Student: The target is a bacterial copper chaperone, with this sequence: MTITLTVNGMNCGHCTQTITKAIMAIDAKATVETDIPSKTVKVSTEVDREKISAAVVDAGYDVLSIV

The starting design is a 94-residue minibinder: SLEARVEAAQNDQQFEDAMEEAIDILRLAANAARHDRRRLLEIVREFERLIRVLERLAEQYRRVDAEMHEVVESEVERLRRLRNRALRLVAANQ

Computed backbone of the complex, before any changes:
Amino acid sequence: MTITLTVNGMNCGHCTQTITKAIMAIDAKATVETDIPSKTVKVSTEVDREKISAAVVDAGYDVLSIV
Amino acid sequence: SLEARVEAAQNDQQFEDAMEEAIDILRLAANAARHDRRRLLEIVREFERLIRVLERLAEQYRRVDAEMHEVVESEVERLRRLRNRALRLVAANQ
């Protein structure tokens, strides 16, 4: 299953690494693709999307939408 | 202290490592203290001290290293969001 989050505060390569680590801490099997210009994080995961979103928020970023 | 570790960093990698460690410590402490208003206020003050350190570092990088300036500024904003969430937990414990 692929989830796309729109994330505010993801402005640099360090930010994308932090977000990726936060998601992989929830699901070590997840694949995470980040795109700073579009503010999107695409996650291939079996974990519930609310948990994925909560992990990103807990790491210090705003989740604007989930699709 | 968390601030001292960040200020002691000698290169970009040491800075990023020290900063991430400090943020993780404070983030986890705030979550563990979510029902303890007094402890949360102490953690808010720790966030504020770290923010001030990073604001100084951002200014130092402004004219010297634009890439690091952007990284530090981004982390200041992240710290402000985390500090604000800790403040909301304080309010929830009223």
């Amino acid at each position: 299953m692929t989830i796309t989050l729109t994330v505010n505060g993801m402005n640099c390569g360090h930010c994308t690494q932090t977000i990726t680590k936060a998601i992989m801490a929830i699901d070590a099997k997840a694949t995470v693709e980040t795109d700073i210009p579009s503010k999107t994080v695409k996650v291939s995961t079996e974990v519930d999307r609310e948990k994925i979103s909560a992990a990103v928020v807990d790491a210090g970023y705003d989740v604007l939408s989930i699709v | 202290s968390l601030e001292a570790r960040v200020e002691a960093a000698q290169n970009d990698q040491q800075f990023e490592d020290a900063m991430e460690e400090a943020i993780d410590i404070l983030r986890l402490a705030a979550n563990a203290a979510r029902h303890d208003r007094r402890r949360l206020l102490e953690i808010v003050r720790e966030f504020e001290r770290l923010i001030r350190v990073l604001e100084r570092l951002a200014e130092q990088y402004r004219r010297v290293d634009a890439e690091m300036h952007e990284v530090v500024e981004s982390e200041v904003e992240r710290l402000r969001r985390l500090r604000n969430r800790a403040l909301r937990l304080v309010a929830a414990n009223q």

Where does it sit on the target?

Tutor: The site runs from target N11, C12 and H14 to the stretch from target V57 to Y61, where a helix gives way to a loop. Binder helices 2 and 4 face it. All structures and effects on binding here are computed predictions, not laboratory measurements.

Student: What does the first round, E16L in binder helix 2, do?

Tutor: Predicted affinity is higher, so this becomes the baseline, the design that further edits build on. Binder E16 rests against target H14, while L16 has no stable contact, and binder E20 gains a hydrogen bond to H14. Removing one acid may let its neighbour engage the histidine.

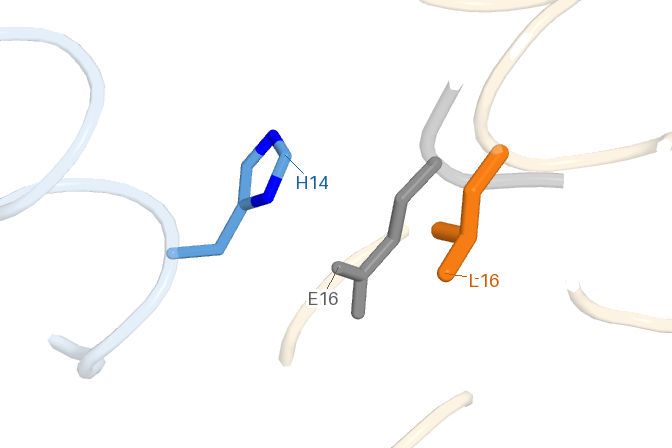
Binder edit E16L near target H14, with the old side chain gray, the new one orange and the target blue. The close-ups each come from a single predicted structure, whose polar contacts are dashed; a bond that most other predictions lack is treated as absent in the text.

Student: What about E20H with R78T?

Tutor: Predicted binding is greatly reduced, and neither edit is kept. Binder R78, in helix 4, hydrogen-bonds to the backbone of target A59 and lies against G60 and Y61; threonine reaches only G60. Binder H20 touches target H14 without the old hydrogen bond, and binder V71 and E75 leave H14. New hydrogen bonds from binder D24 and R27 apparently cannot compensate.

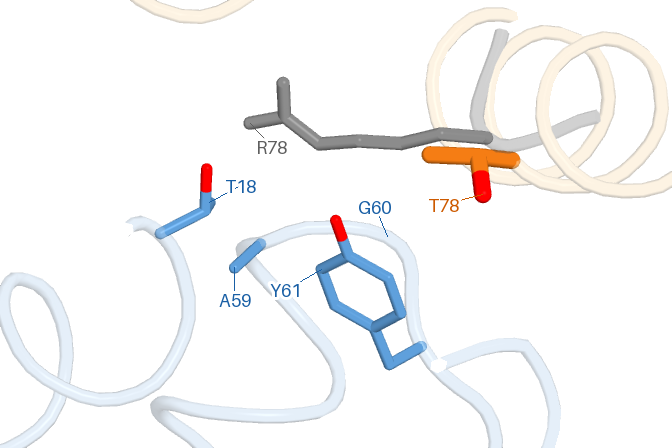
Binder edit R78T with target T18, A59, G60 and Y61.

Student: And R27M with R78Y?

Tutor: The pair is predicted to bind far more weakly, so the baseline stands. Both binder arginines meet target A59 beforehand, R27 from helix 2. The variant cannot be placed reliably, leaving no new contacts to interpret.

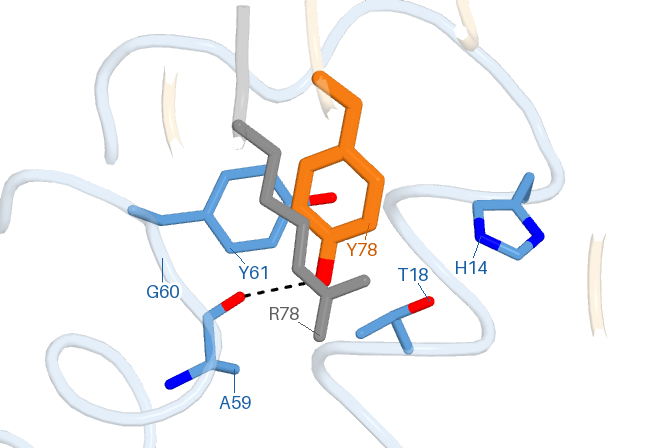
Binder edit R78Y with target H14, T18, A59, G60 and Y61.

Student: How do E75L and R81E, both in helix 4, fare?

Tutor: Predicted affinity is much lower, and both are dropped. Binder L75 mostly gives up the contact with target H14. Binder R81 hydrogen-bonds to the backbone of target G60, whereas E81 only grazes that residue, and binder R85 loses its salt bridge to target D58. Glutamate cannot donate a hydrogen bond to a backbone carbonyl, which may be part of the cost.

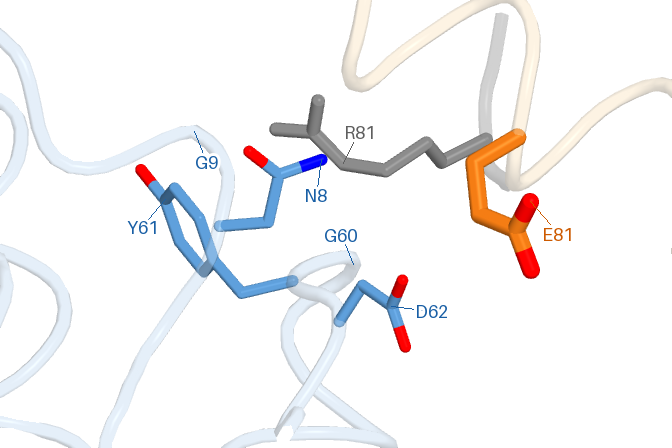
Binder edit R81E with target N8, G9, G60, Y61 and D62.

Student: What happens with R34P and E70H?

Tutor: Predicted binding is improved, and both enter the baseline. In helix 4, binder E70 only brushes target N11 and C12, but H70 settles against N11 and hydrogen-bonds to its backbone. Target D58 also gains a salt bridge from binder R27 and a hydrogen bond from binder N31. Binder loop position 34 has no lasting contact either way. The histidine is the more direct explanation, though proline could help by stiffening the loop.

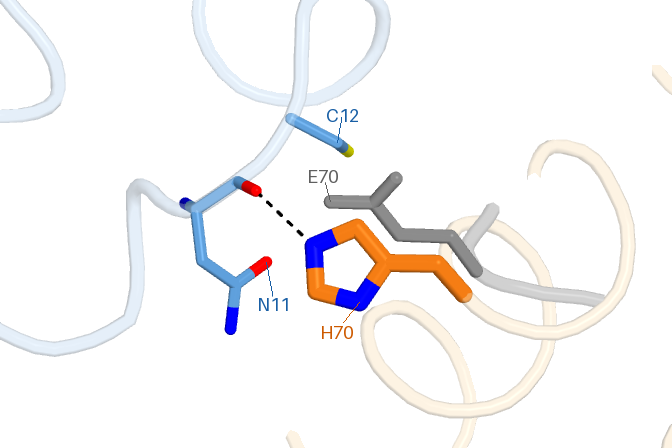
Binder edit E70H with target N11 and C12.

Student: What does the round with D24W and R78W give?

Tutor: Much lower predicted affinity, so neither carries forward. Binder D24, in helix 2, has no stable contact to lose, while R78 holds the target backbone at A59. No dependable arrangement emerges for the variant. Tryptophan may be too bulky and rigid to replace that arginine, but the edits are not separated.

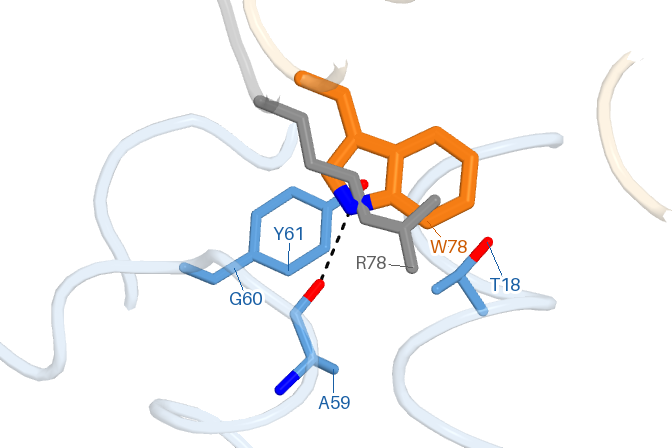
Binder edit R78W with target T18, A59, G60 and Y61.

Student: And Q10E with P34E?

Tutor: Predicted binding is essentially unchanged, and the baseline keeps Q10 and P34. Neither binder loop position engages the target consistently, before or after. This suggests that proline is dispensable and that E70H matters more in the earlier pair.

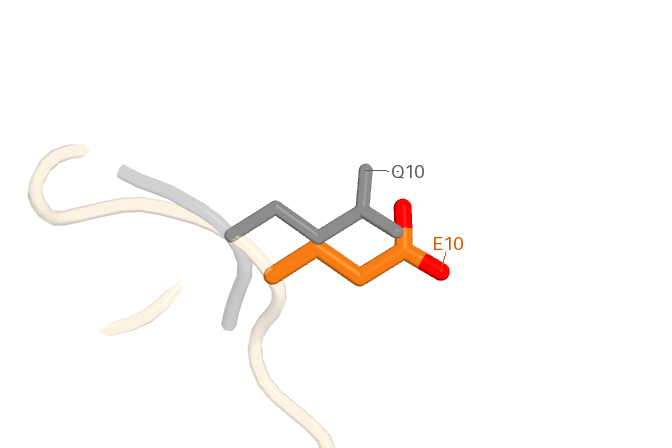
Binder edit Q10E, with no target residue near enough to draw.

Student: What about R27P with E75R?

Tutor: This variant scores far below the baseline in predicted binding and is set aside. It removes binder R27's salt bridge to target D58 and replaces binder E75 beside target H14, and its own placement is uncertain. Proline may distort helix 2, and arginine may suit the histidine's surroundings poorly.

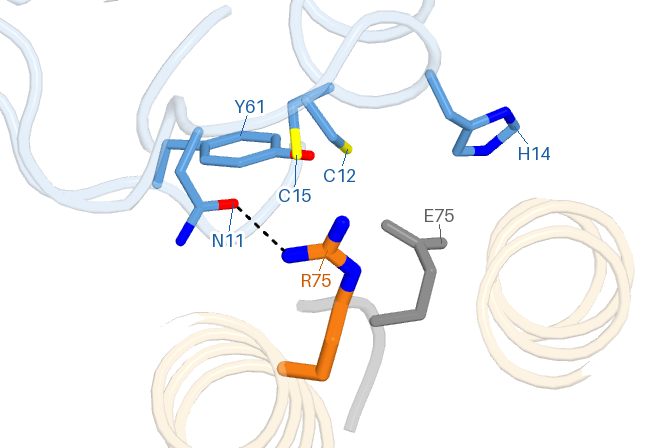
Binder edit E75R with target N11, C12, H14, C15 and Y61.

Student: How about E20Q and D24P?

Tutor: Predicted affinity is far lower, so the baseline holds. Binder Q20 retains the hydrogen bond to target H14, position 24 still has no regular partner, and binder R27 gains a bond to the backbone of target D58. The contacts do not explain the loss; proline, lacking a backbone amide hydrogen, may destabilize the helix.

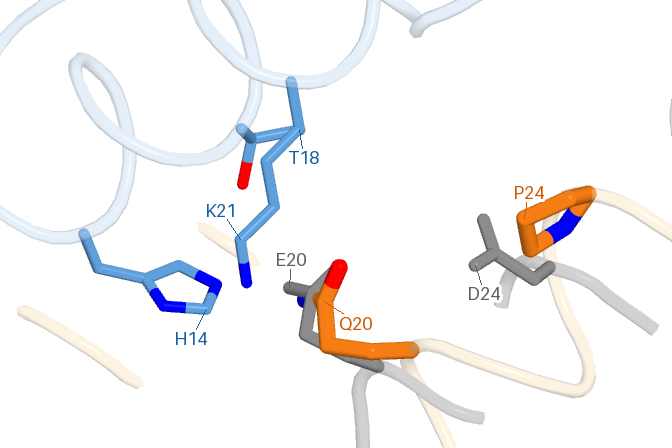
Binder edits E20Q and D24P with target H14, T18 and K21.

Student: What does L82H do alone?

Tutor: The design is predicted to bind more weakly, and leucine stays. Binder L82, in helix 4, sits against target G60. Histidine keeps that contact and adds a hydrogen bond to the backbone of target A59, but binder V71 loses target H14. The new bond may not repay the cost of burying a polar ring.

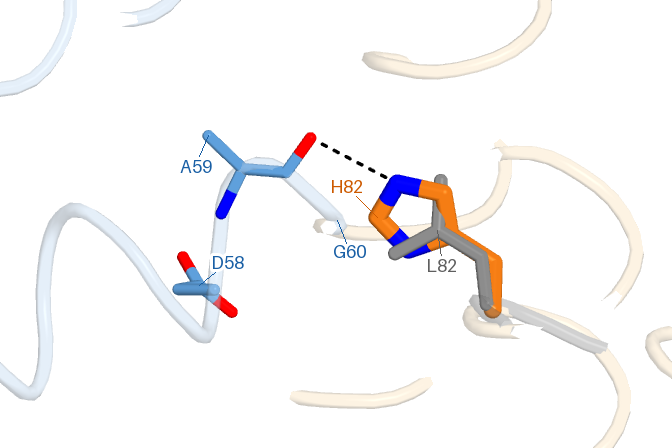
Binder edit L82H with target D58, A59 and G60.

Student: And D24L with R85V?

Tutor: Predicted binding is sharply reduced, so both are discarded. Binder R85, in helix 4, touches target V57 and forms a salt bridge with D58, while neither new side chain holds a contact. Target D58 also loses its salt bridge with binder R27, which shifts to its backbone, and its hydrogen bond with binder N31. Leaving that acid without partners is a plausible cause.

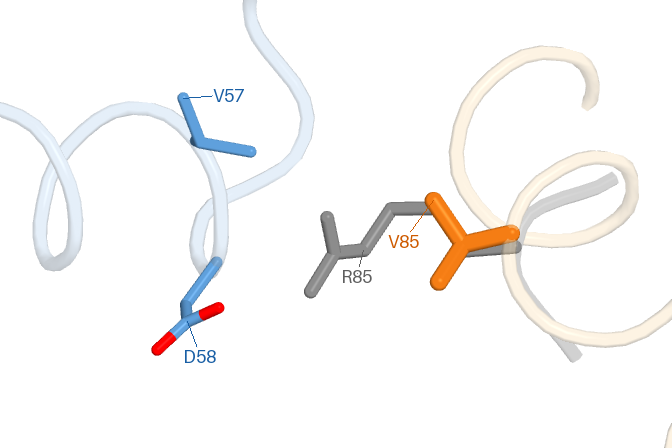
Binder edit R85V with target V57 and D58.

Student: What comes of E20D with E46G?

Tutor: The pair is predicted to bind more tightly and joins the baseline. Binder D20 keeps the hydrogen bond to target H14 with a shorter side chain, and binder M19 now meets that ring, perhaps reflecting a closer fit. Binder position 46, in helix 3, has no persistent contact in either form, though an indirect contribution remains possible.

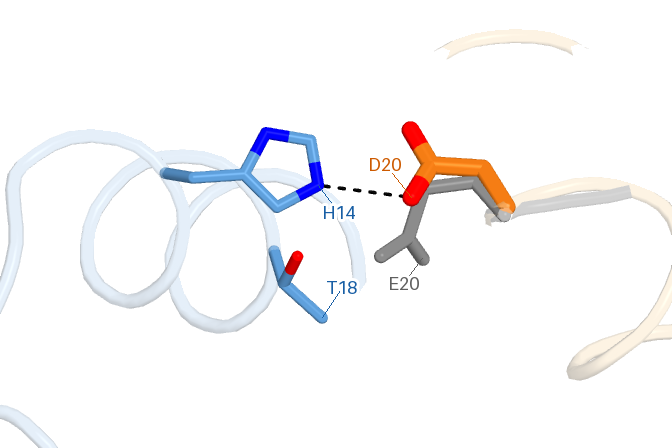
Binder edit E20D with target H14 and T18.

Student: What about E75D with R78F?

Tutor: Predicted affinity is much lower, leaving the baseline as it is. The modelled complex is too uncertain to read. Aspartate may fall short of target H14, which binder E75 reaches, and phenylalanine cannot reproduce binder R78's hydrogen bond to target A59.

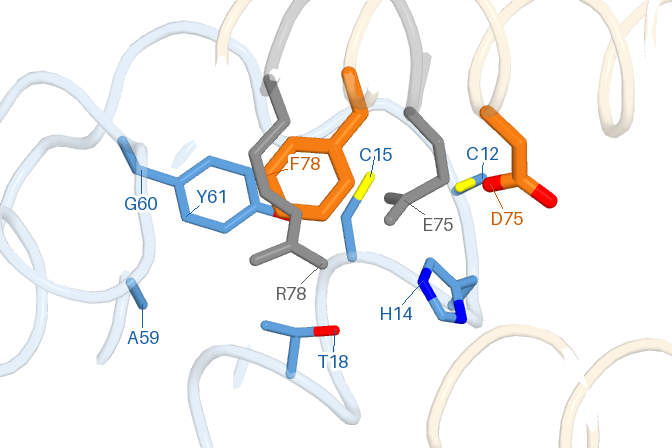
Binder edits R78F and E75D with target C12, H14, C15, T18, A59, G60 and Y61.

Student: And L16R with M19Q, in helix 2?

Tutor: In predicted binding it scores far below the baseline, and it is not retained. Binder L16 and M19 both lie against target H14 in the current baseline. R16 loses that contact, Q19 keeps it, and the hydrogen bond to H14 passes from binder D20 to E75. The ring may prefer nonpolar neighbours here.

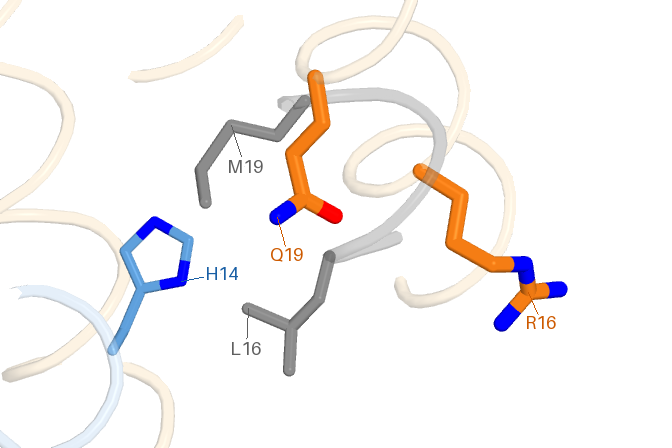
Binder edits M19Q and L16R with target H14.

Student: How does M19L with R81Q turn out?

Tutor: Predicted binding is reduced, and neither is adopted. Binder L19 lacks methionine's contact with target H14, and binder Q81 loses the hydrogen bond to target G60. Binder V71 also leaves H14, and binder R85 loses its bond to the backbone of target V57. Shorter reach at either edited position could be responsible.

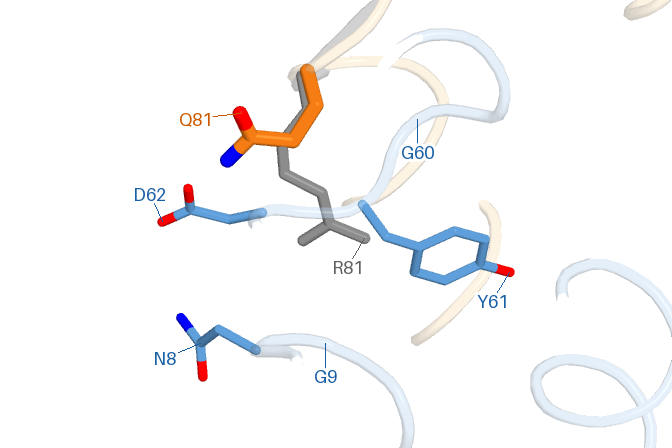
Binder edit R81Q with target N8, G9, G60, Y61 and D62.

Student: What does R81A do by itself?

Tutor: It is predicted to bind far more weakly, so arginine remains. Alanine scarcely reaches target G60 and loses the backbone hydrogen bond. Because this edit stands alone, the loss can be assigned to binder position 81.

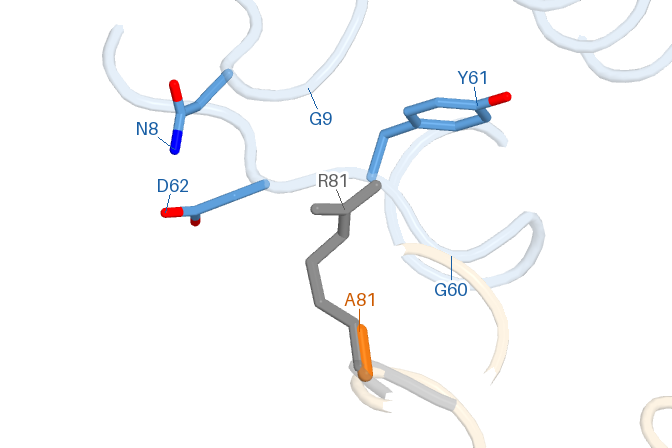
Binder edit R81A with target N8, G9, G60, Y61 and D62.

Student: Which design is best overall?

Tutor: The one carrying E16L, E20D, R34P, E46G and E70H, with far higher predicted affinity than the start and a confidently modelled interface: SLEARVEAAQNDQQFLDAMDEAIDILRLAANAAPHDRRRLLEIVRGFERLIRVLERLAEQYRRVDAEMHHVVESEVERLRRLRNRALRLVAANQ

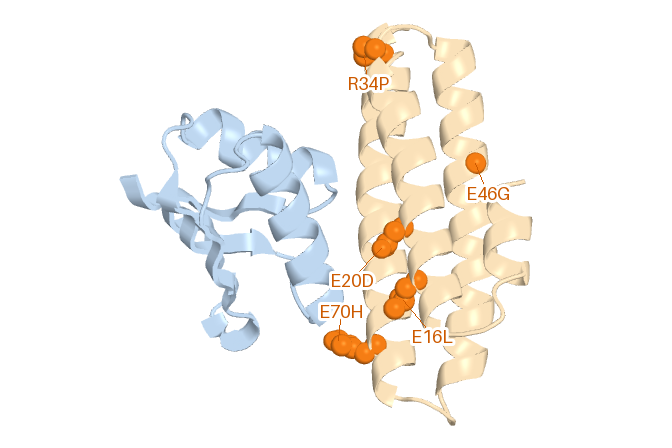
The whole final complex, with the target pale blue, the binder pale orange and side chains that differ from the start as orange spheres.

Student: So what does this target want from a binder?

Tutor: Around target H14, the predictions favor nonpolar binder side chains at L16, M19 and V71, a short hydrogen-bonding acid at D20, and E75 alongside. At target N11, they favor polar partners, binder H70 and S74.

Along target V57 to Y61, they favor long hydrogen-bond donors. Binder R78, R81 and R85 reach the backbone of target A59, G60 and V57 respectively, and R85 also pairs with target D58. Binder R27 rests on target A59, and nonpolar binder L82 covers target G60. Among the arginines, the evidence is cleanest for R81, since the others change only in paired edits.

The predictions argue against shortening those arginines or swapping them for aromatic or acidic residues, putting proline within helix 2, and making the nonpolar contacts polar. Binder loop positions 10 and 34 appear more tolerant.